The binder covered a largely loop-built surface of an anti-sigma regulatory factor serine/threonine protein kinase from Methanobacteriaceae. This patch combined acidic side chains, exposed backbone and a small hydrophobic area, bordered by parts of helices and strands.

Target sequence: MNSMNFKVEIDELHRLNEFILNELPHEDFMVNLIVEEIFVNIVNYSQTEYIIVNLDYKEPNLTIEFVDNGIEFNPLSKEDYEAPDSIEDAKIGGLGIHLTKEIADELDYHYEDGENHLMIVKKVE

The binder was an antibody Fv, numbered here sequentially along each chain.

Starting sequences: VH: QVQLVQSGAEVKKPGASVKVSCKAFGYTFTNLAIHWVRQAPGQGLEWVGWISQKHDLTNYAQKFQGRVTMTRDTSISTAYMELSRLRSDDTAVYYCARRGHETKALDIWGQGTMVTVSS VL: DIQMTQSPSSVSASVGDRVTIACRASESVLKQLNWYQQRPGKAPQLLIYAASRLHSGVPSRFSGSGSGTDFTLTINSLQPEDFATYYCQQSKRAPRTFGGGTKLEIK

Predicted starting complex, target first:
């Protein structure tokens, strides 16, 4: 399992994509899609100080865990979805999570000791 | 009761270093980040950086990068800020403050530590 | 860095007055805006978080509003203990910058 810390900035997505690619035998566009939507949501809405991403690749399964110390927010729960305050906010919200729920093979969320933990399992074929 | 208690005032010469301590009481120290904020005499508040006790992660304002080091000792619930290569314009009160879970803001502040840099 | 501009830099007012302090961010911080009060010789204290949420123990005469780039702190019916300096701070992105402060003085 490999771990990396990211600044709470959209520009860090390049580092994240490289980190994931280095763990896989080849690029997987569905993994990239999931990861980008989740990372962008954390940057824009979590109010976190840091983002930690843990990767564990055991062929054919990639496990990805996002950890942040932001607002308790379960992206898998309908109750965490609220109408955005602006059109800009609306572009990022529930549509990204909806696609993640359809693409990921497993999703799990818990909040512990002031941290959000979101785990995604995706089969890379 | 929840509080942060800082080390006492320091007088330093230019070029020296200072290490300010911040001891936490009344909450689980490892769960909440400590931020450092300074205030020069008669001036406003200036954010220096933060440290996550749980992950030992730091983030410093660019102005202080290379001169500031934030550490912690979780066994005594104490955060530290060390500032090196001191200059006269580093004369300020240095505050530690914790980031609250619910508020995500600096909800508890230390009493401040006056650091005076003079020849 | 996100620049935080407060206005006015100082204000003179009487007990019982209504005072409004403005804070502007150079880019959107959504609702991630905090207000602090600093009485002379004391550490700052949290007043308002998330733009409009009163911290525990803060009197209801304080209120905050705004979203995006423009924010306001309002003190209704000013009391003697409210003579202090007020700071806004964005918490969306490091460095977590403060406004320049607004000093509230008795007239």
């Amino acid at each position: 399992m490999n771990s990396m810390n990211f600044k709470v900035e959209i520009d860090e997505l390049h580092r994240l994509n490289e980190f994931i690619l280095n763990e896989l035998p080849h690029e997987d566009f569905m993994v990239n899609l999931i990861v980008e939507e989740i990372f962008v949501n954390i940057v824009n809405y979590s109010q976190t100080e840091y983002i930690i991403v843990n990767l564990d690749y055991k062929e054919p399964n990639l496990t990805i865990e996002f950890v942040d110390n932001g607002i308790e927010f379960n992206p898998l729960s309908k109750e965490d979805y609220e109408a955005p305050d602006s059109i800009e906010d609306a572009k990022i919200g529930g549509l990204g999570i909806h696609l993640t729920k359809e693409i990921a093979d497993e999703l799990d969320y818990h909040y512990e000791d002031g941290e959000n933990h979101l785990m995604i399992v995706k089969k890379v074929e | 009761q929840v509080q942060l208690v800082q080390s006492g005032a320091e007088v330093k010469k230019p070029g020296a270093s200072v290490k300010v301590s911040c001891k936490a009481f009344g909450y689980t120290f490892t769960n909440l980040a400590i931020h450092w904020v300074r205030q020069a005499p008669g001036q406003g508040l200036e954010w220096v950086g933060w440290i996550s006790q749980k992950h030992d992660l730091t983030n410093y304002a660019q102005k202080f990068q290379g001169r500031v080091t934030m550490t912690r000792d979780t066994s005594i619930s104490t955060a530290y800020m060390e500032l090196s290569r001191l200059r006269s314009d580093d004369t300020a009160v240095y505050y530690c403050a914790r980031r609250g879970h619910e508020t995500k803001a600096l909800d508890i502040w230390g009493q401040g530590t006056m650091v005076t840099v003079s020849s | 860095d996100i620049q935080m501009t407060q206005s006015p830099s100082s204000v003179s007012a009487s007990v019982g007055d209504r005072v409004t302090i403005a804070c502007r961010a150079s880019e959107s911080v959504l609702k991630q805006l905090n207000w602090y009060q600093q009485r002379p010789g004391k550490a700052p204290q949290l007043l308002i978080y998330a733009a409009s949420r009163l911290h525990s123990g803060v009197p209801s005469r304080f209120s905050g509003s705004g979203s995006g780039t423009d924010f306001t702190l309002t003190i209704n019916s000013l009391q003697p203990e409210d003579f202090a300096t007020y700071y806004c701070q964005q918490s969306k992105r490091a460095p977590r910058t403060f406004g320049g402060g607004t000093k509230l003085e008795i007239k």

In the starting complex, heavy-chain H35, W50 and R99 and light-chain R96 surrounded target E49. Heavy-chain CDR-H2 covered target Y50 and I52 and reached E115, while CDR-H3 hydrogen-bonded to the target backbone. All structures and effects on binding came from a computer model, not from measurement.

## Design 1: light-chain Q32A

Light-chain Q32A gave a large increase in predicted affinity and was carried forward. In CDR-L1, alanine rested against target Q47 as glutamine had, and heavy-chain H101 gained a hydrogen bond to the backbone of target D113. The smaller side chain may have let the interface settle more closely.

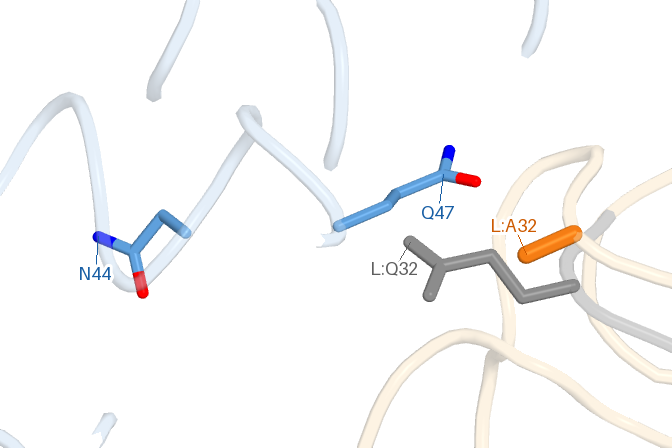
Light-chain Q32A is shown with target N44 and Q47, the old side chain in gray, the new in orange and the target residues in blue. Here and below, any dashes link polar atoms that lie close in one sampled model; the description keeps to bonds found in a majority of the models.

## Design 2: heavy-chain W50K and H101Q

With heavy-chain W50K and H101Q, predicted affinity decreased sharply, and both edits were dropped. Lysine kept the tryptophan's contact with target E49 but lost Y50. In CDR-H3, glutamine still touched target G114 but lacked the histidine's packing and hydrogen bond with D113. Either loss could have been responsible.

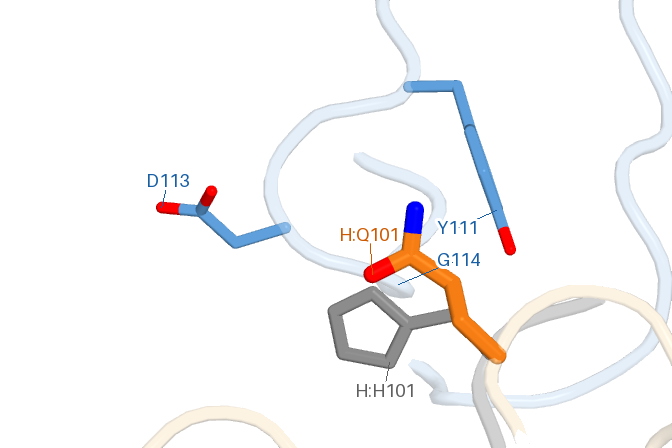
Heavy-chain H101Q is shown with target Y111, D113 and G114.

## Design 3: heavy-chain K54Y

Heavy-chain K54Y decreased predicted affinity and was not kept. Both side chains lay against target E115, but only lysine formed a salt bridge. Charge pairing probably mattered more here than contact alone.

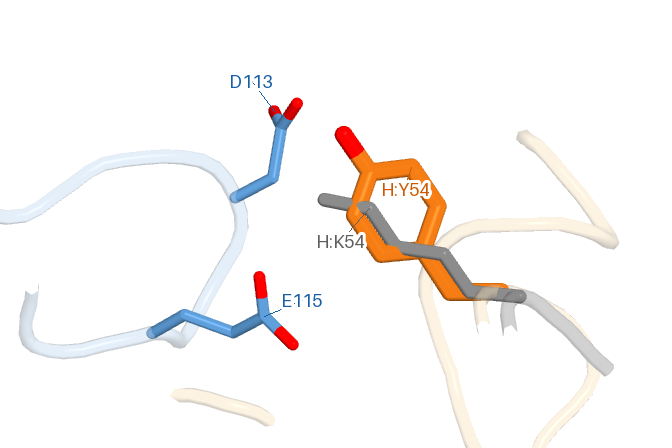
Heavy-chain K54Y appears beside target D113 and E115.

## Design 4: heavy-chain H35K and light-chain L30K

Pairing heavy-chain H35K with light-chain L30K brought a large decrease in predicted affinity, so neither stayed. The heavy-chain lysine replaced a hydrogen bond to target E49 with a salt bridge, and the light-chain lysine kept the contact with target Y45 and added D85.

Among other shifts, target Q47 gained hydrogen bonds, while heavy-chain H101 lost its bond to target D113. The contacts did not readily explain so large a decrease, although stripping water from a charged group can cost more than a salt bridge repays.

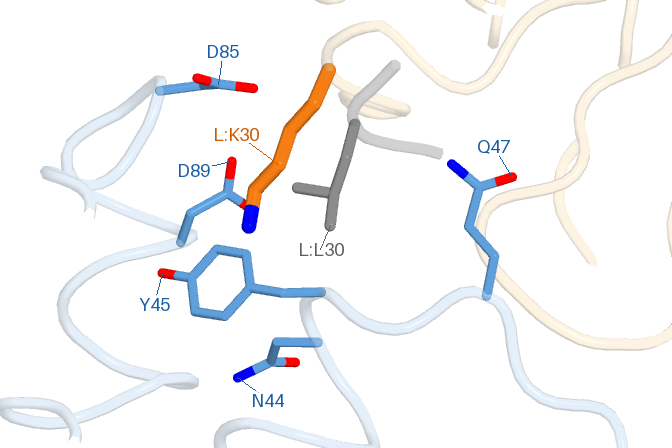
Light-chain L30K is shown with target N44, Y45, Q47, D85 and D89.

## Design 5: heavy-chain W50R

Predicted affinity decreased with heavy-chain W50R, and tryptophan was retained. Arginine stayed against target E49 and added a hydrogen bond to its backbone, but gave up Y50. Lysine had lost the same contact, suggesting that this position benefited from a broad ring spanning both target residues.

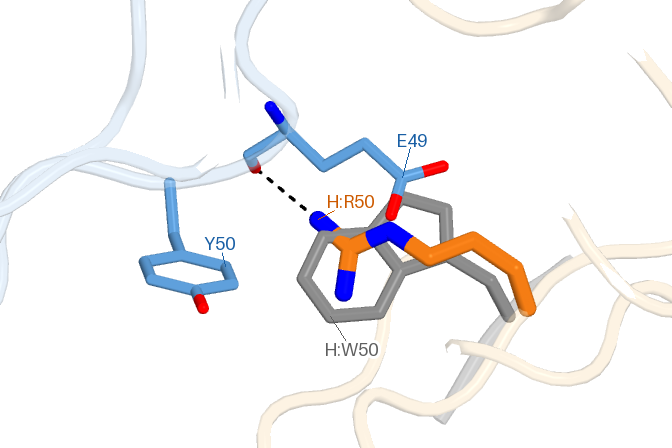
Heavy-chain W50R appears with target E49 and Y50.

## Design 6: heavy-chain N31R

Heavy-chain N31R lowered predicted affinity and was set aside. This CDR-H1 position exchanged packing against target D113 for a salt bridge, and heavy-chain K54 also paired with that aspartate. Meanwhile, heavy-chain H101 lost its hold on D113, and heavy-chain K54 its packing against target E115. The new interactions apparently did not make up for those displaced.

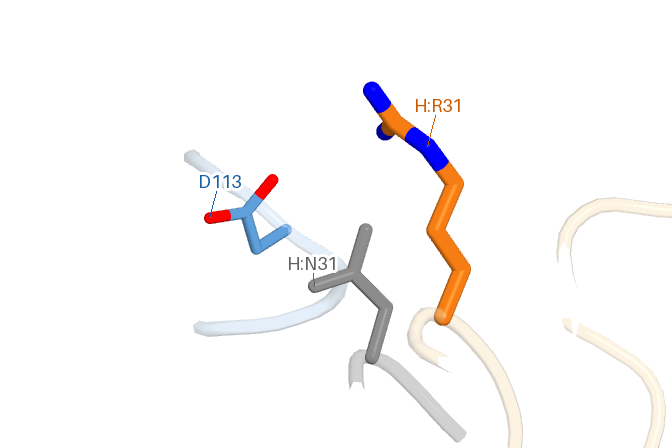
Heavy-chain N31R is shown beside target D113.

## Design 7: heavy-chain L57Y

A decrease in predicted affinity followed heavy-chain L57Y, so leucine remained. Tyrosine preserved the contacts with target N5 and Y50 and also reached I52. That did not explain the outcome, though the larger, stiffer ring may have fitted less comfortably.

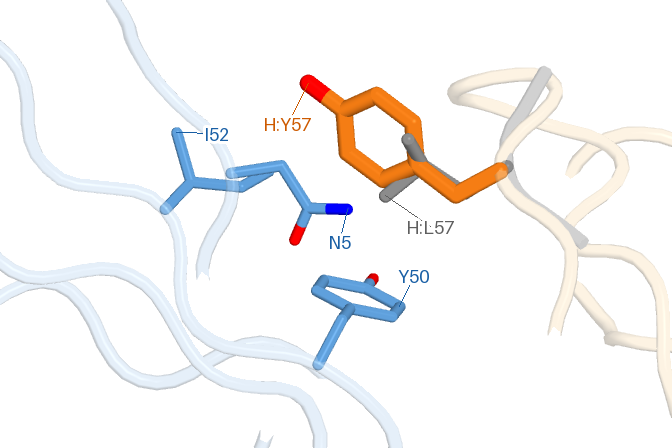
Heavy-chain L57Y appears with target N5, Y50 and I52.

## Design 8: light-chain A32G

Light-chain A32G left predicted affinity about the same, and alanine stayed. Glycine only grazed target Q47, where alanine had made firm contact. The earlier gain therefore seemed to owe more to removing glutamine than to alanine's methyl group.

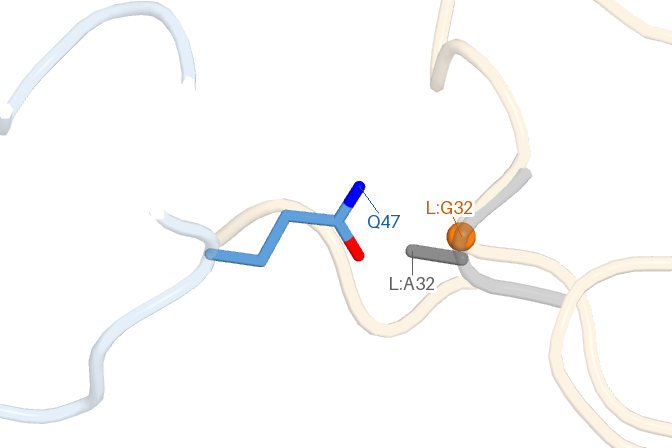
Light-chain A32G is shown beside target Q47.

## Design 9: heavy-chain H55Y

Predicted affinity held steady with heavy-chain H55Y, which was not adopted. Like histidine, tyrosine lay against target Y50 and I52 and hydrogen-bonded to E115, adding some packing there. Either polar ring appeared able to serve this boundary between hydrophobic and acidic surface.

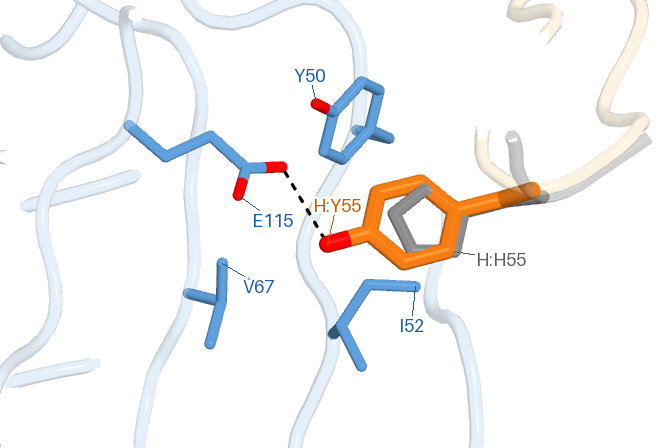
Heavy-chain H55Y is shown with target Y50, I52, V67 and E115.

## Design 10: heavy-chain N31Y and K54N

Together, heavy-chain N31Y and K54N decreased predicted affinity and were discarded. The tyrosine maintained contact with target D113, but the shorter, neutral asparagine had no stable partner where lysine had paired with target E115. Heavy-chain H101 also lost its backbone hydrogen bond. The missing salt bridge was a plausible cause, as in Design 3, but the edits were not separated.

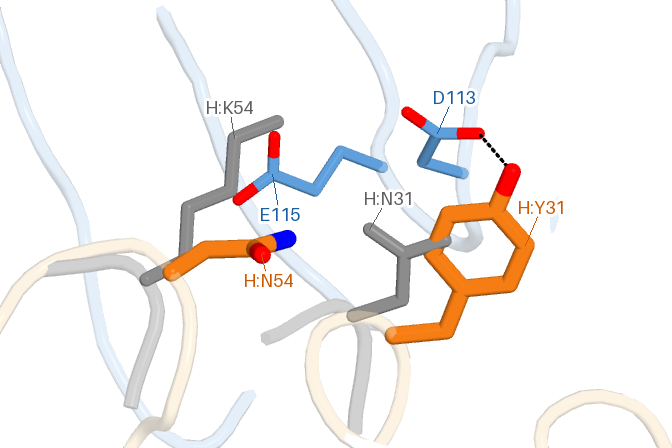
Heavy-chain N31Y and K54N appear with target D113 and E115.

## Design 11: heavy-chain H35K and H101F

Heavy-chain H35K with H101F reduced predicted affinity, leaving the best design so far unchanged. Lysine again traded a hydrogen bond for a salt bridge with target E49. Phenylalanine covered target D113 and G114 but, lacking a polar group, could not bond to the backbone. Both designs containing H35K fared poorly, which cast suspicion on it without isolating its effect.

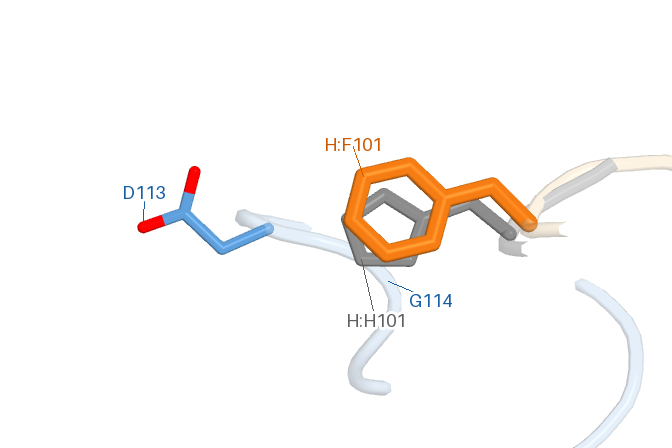
Heavy-chain H101F is shown with target D113 and G114.

## Design 12: light-chain S91H and R96Q

Light-chain S91H and R96Q made little difference to predicted affinity and were not carried forward. In CDR-L3, histidine brushed target Q47 as serine had. The arginine only skimmed target Q47, T48 and E49 in the best design so far, whereas glutamine hydrogen-bonded to E49. A positive charge seemed dispensable there.

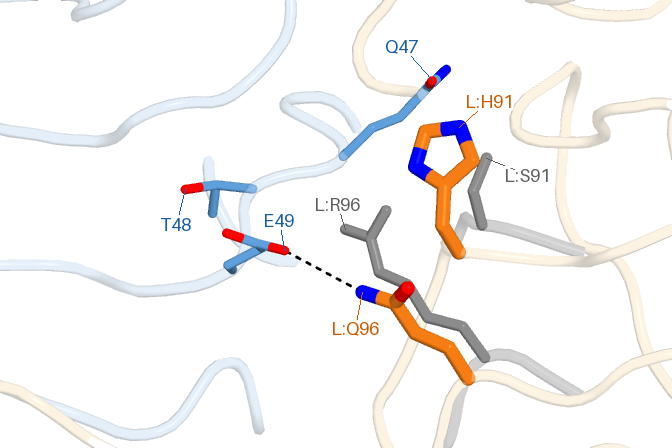
Light-chain S91H and R96Q appear with target Q47, T48 and E49.

## Design 13: heavy-chain A33T

Heavy-chain A33T increased predicted affinity and joined light-chain Q32A in the best design so far. Alanine had scarcely reached target E49, while threonine both packed against it and formed a hydrogen bond. Heavy-chain H101 gained contact with target Y111 and lost its bond to D113. A small, neutral donor probably suited a carboxylate already paired with heavy-chain R99.

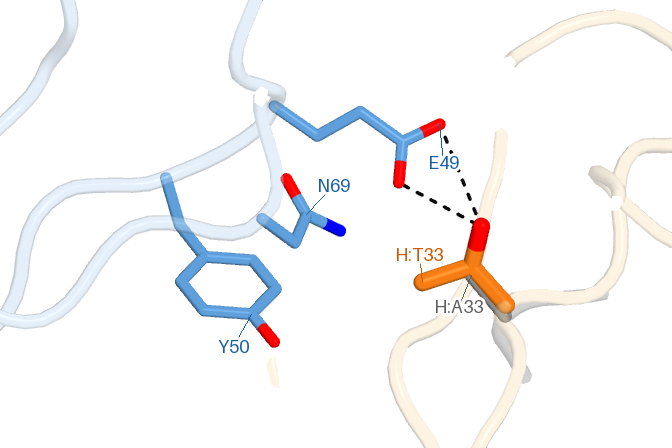
Heavy-chain A33T is shown with target E49, Y50 and N69.

## Design 14: heavy-chain L57N

With heavy-chain L57N, predicted affinity decreased, and leucine was kept. Asparagine made only glancing contact with target N5 and Y50, and heavy-chain S52 also lost its packing against Y50. Taken with the tyrosine variant, this suggested a preference for a medium-sized aliphatic side chain.

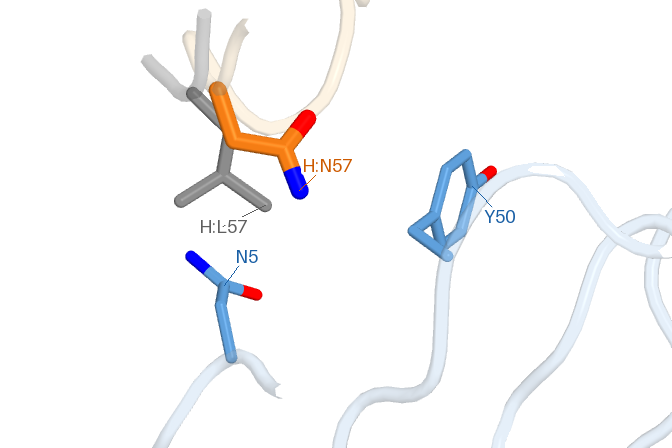
Heavy-chain L57N appears beside target N5 and Y50.

## Design 15: heavy-chain L32Y and light-chain R96Y

Predicted affinity increased with heavy-chain L32Y and light-chain R96Y, and both were kept. The heavy-chain position had no lasting target contact before or after. The light-chain tyrosine settled against target E49, which arginine had only skimmed. Light-chain K92 gained a hydrogen bond to the backbone of target N44, while heavy-chain S52 and H101 lost contact with target Y50 and Y111, respectively. The new packing may have helped, but an indirect effect of the heavy-chain edit was also possible.

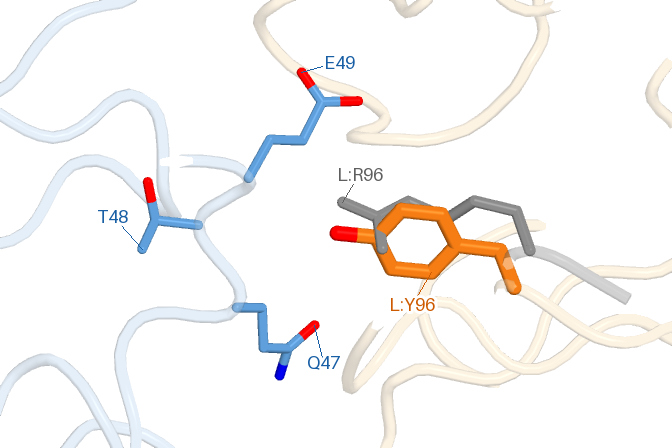
Light-chain R96Y is shown with target Q47, T48 and E49.

## Design 16: heavy-chain H35W

Heavy-chain H35W left predicted affinity essentially unchanged, so histidine stayed. Tryptophan preserved the hydrogen bond to target E49. Light-chain Y96 lost its packing there, while heavy-chain K104 gained a bond to the backbone of target G114. A larger ring seemed acceptable when it still offered a neutral donor.

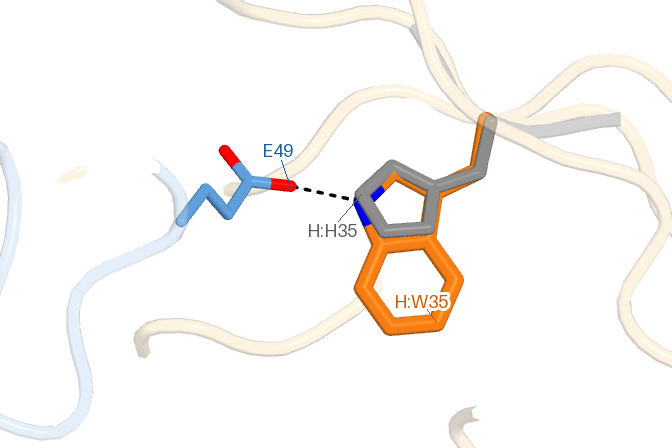
Heavy-chain H35W appears beside target E49.

## What the predictions favored

Design 15 was the best overall, with far higher predicted affinity than the start and a confidently modelled interface. It carried heavy-chain L32Y and A33T and light-chain Q32A and R96Y.

Final sequences: VH: QVQLVQSGAEVKKPGASVKVSCKAFGYTFTNYTIHWVRQAPGQGLEWVGWISQKHDLTNYAQKFQGRVTMTRDTSISTAYMELSRLRSDDTAVYYCARRGHETKALDIWGQGTMVTVSS VL: DIQMTQSPSSVSASVGDRVTIACRASESVLKALNWYQQRPGKAPQLLIYAASRLHSGVPSRFSGSGSGTDFTLTINSLQPEDFATYYCQQSKRAPYTFGGGTKLEIK

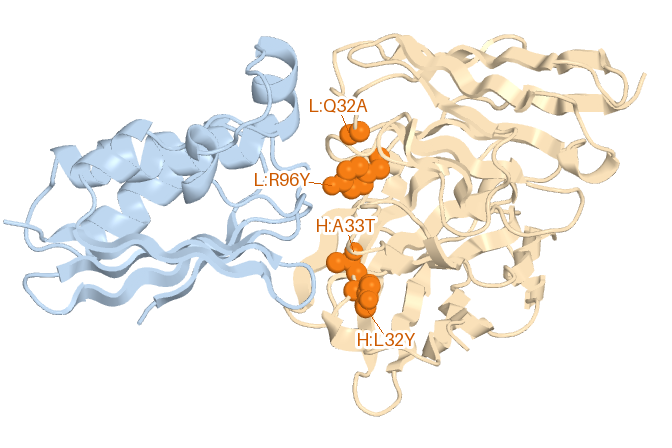
The final complex is shown with the target in pale blue, the binder in pale orange and the side chains that differ from the start as orange spheres.

The predictions favored surrounding target E49 with neutral hydrogen-bond donors at heavy-chain 33 and 35, alongside the salt bridge from heavy-chain R99. Tyrosine at light-chain 96 also lay against E49, though it was only tested with heavy-chain L32Y. Heavy-chain R99 and K104 held the target backbone but were never varied.

Over target Y50, the preferred heavy-chain residues were tryptophan at 50, leucine at 57 and a polar ring at 55. Near target D113 and E115, they were asparagine at 31 and lysine at 54, with histidine at 101 less firmly established. Beside target Q47, light-chain 32 did best when small.

The predictions argued against giving up packing on target Y50, breaking the salt bridge to E115, or adding positive charge simply because the surface was acidic. Every design that introduced a lysine or arginine had lower predicted affinity, even when a new salt bridge formed.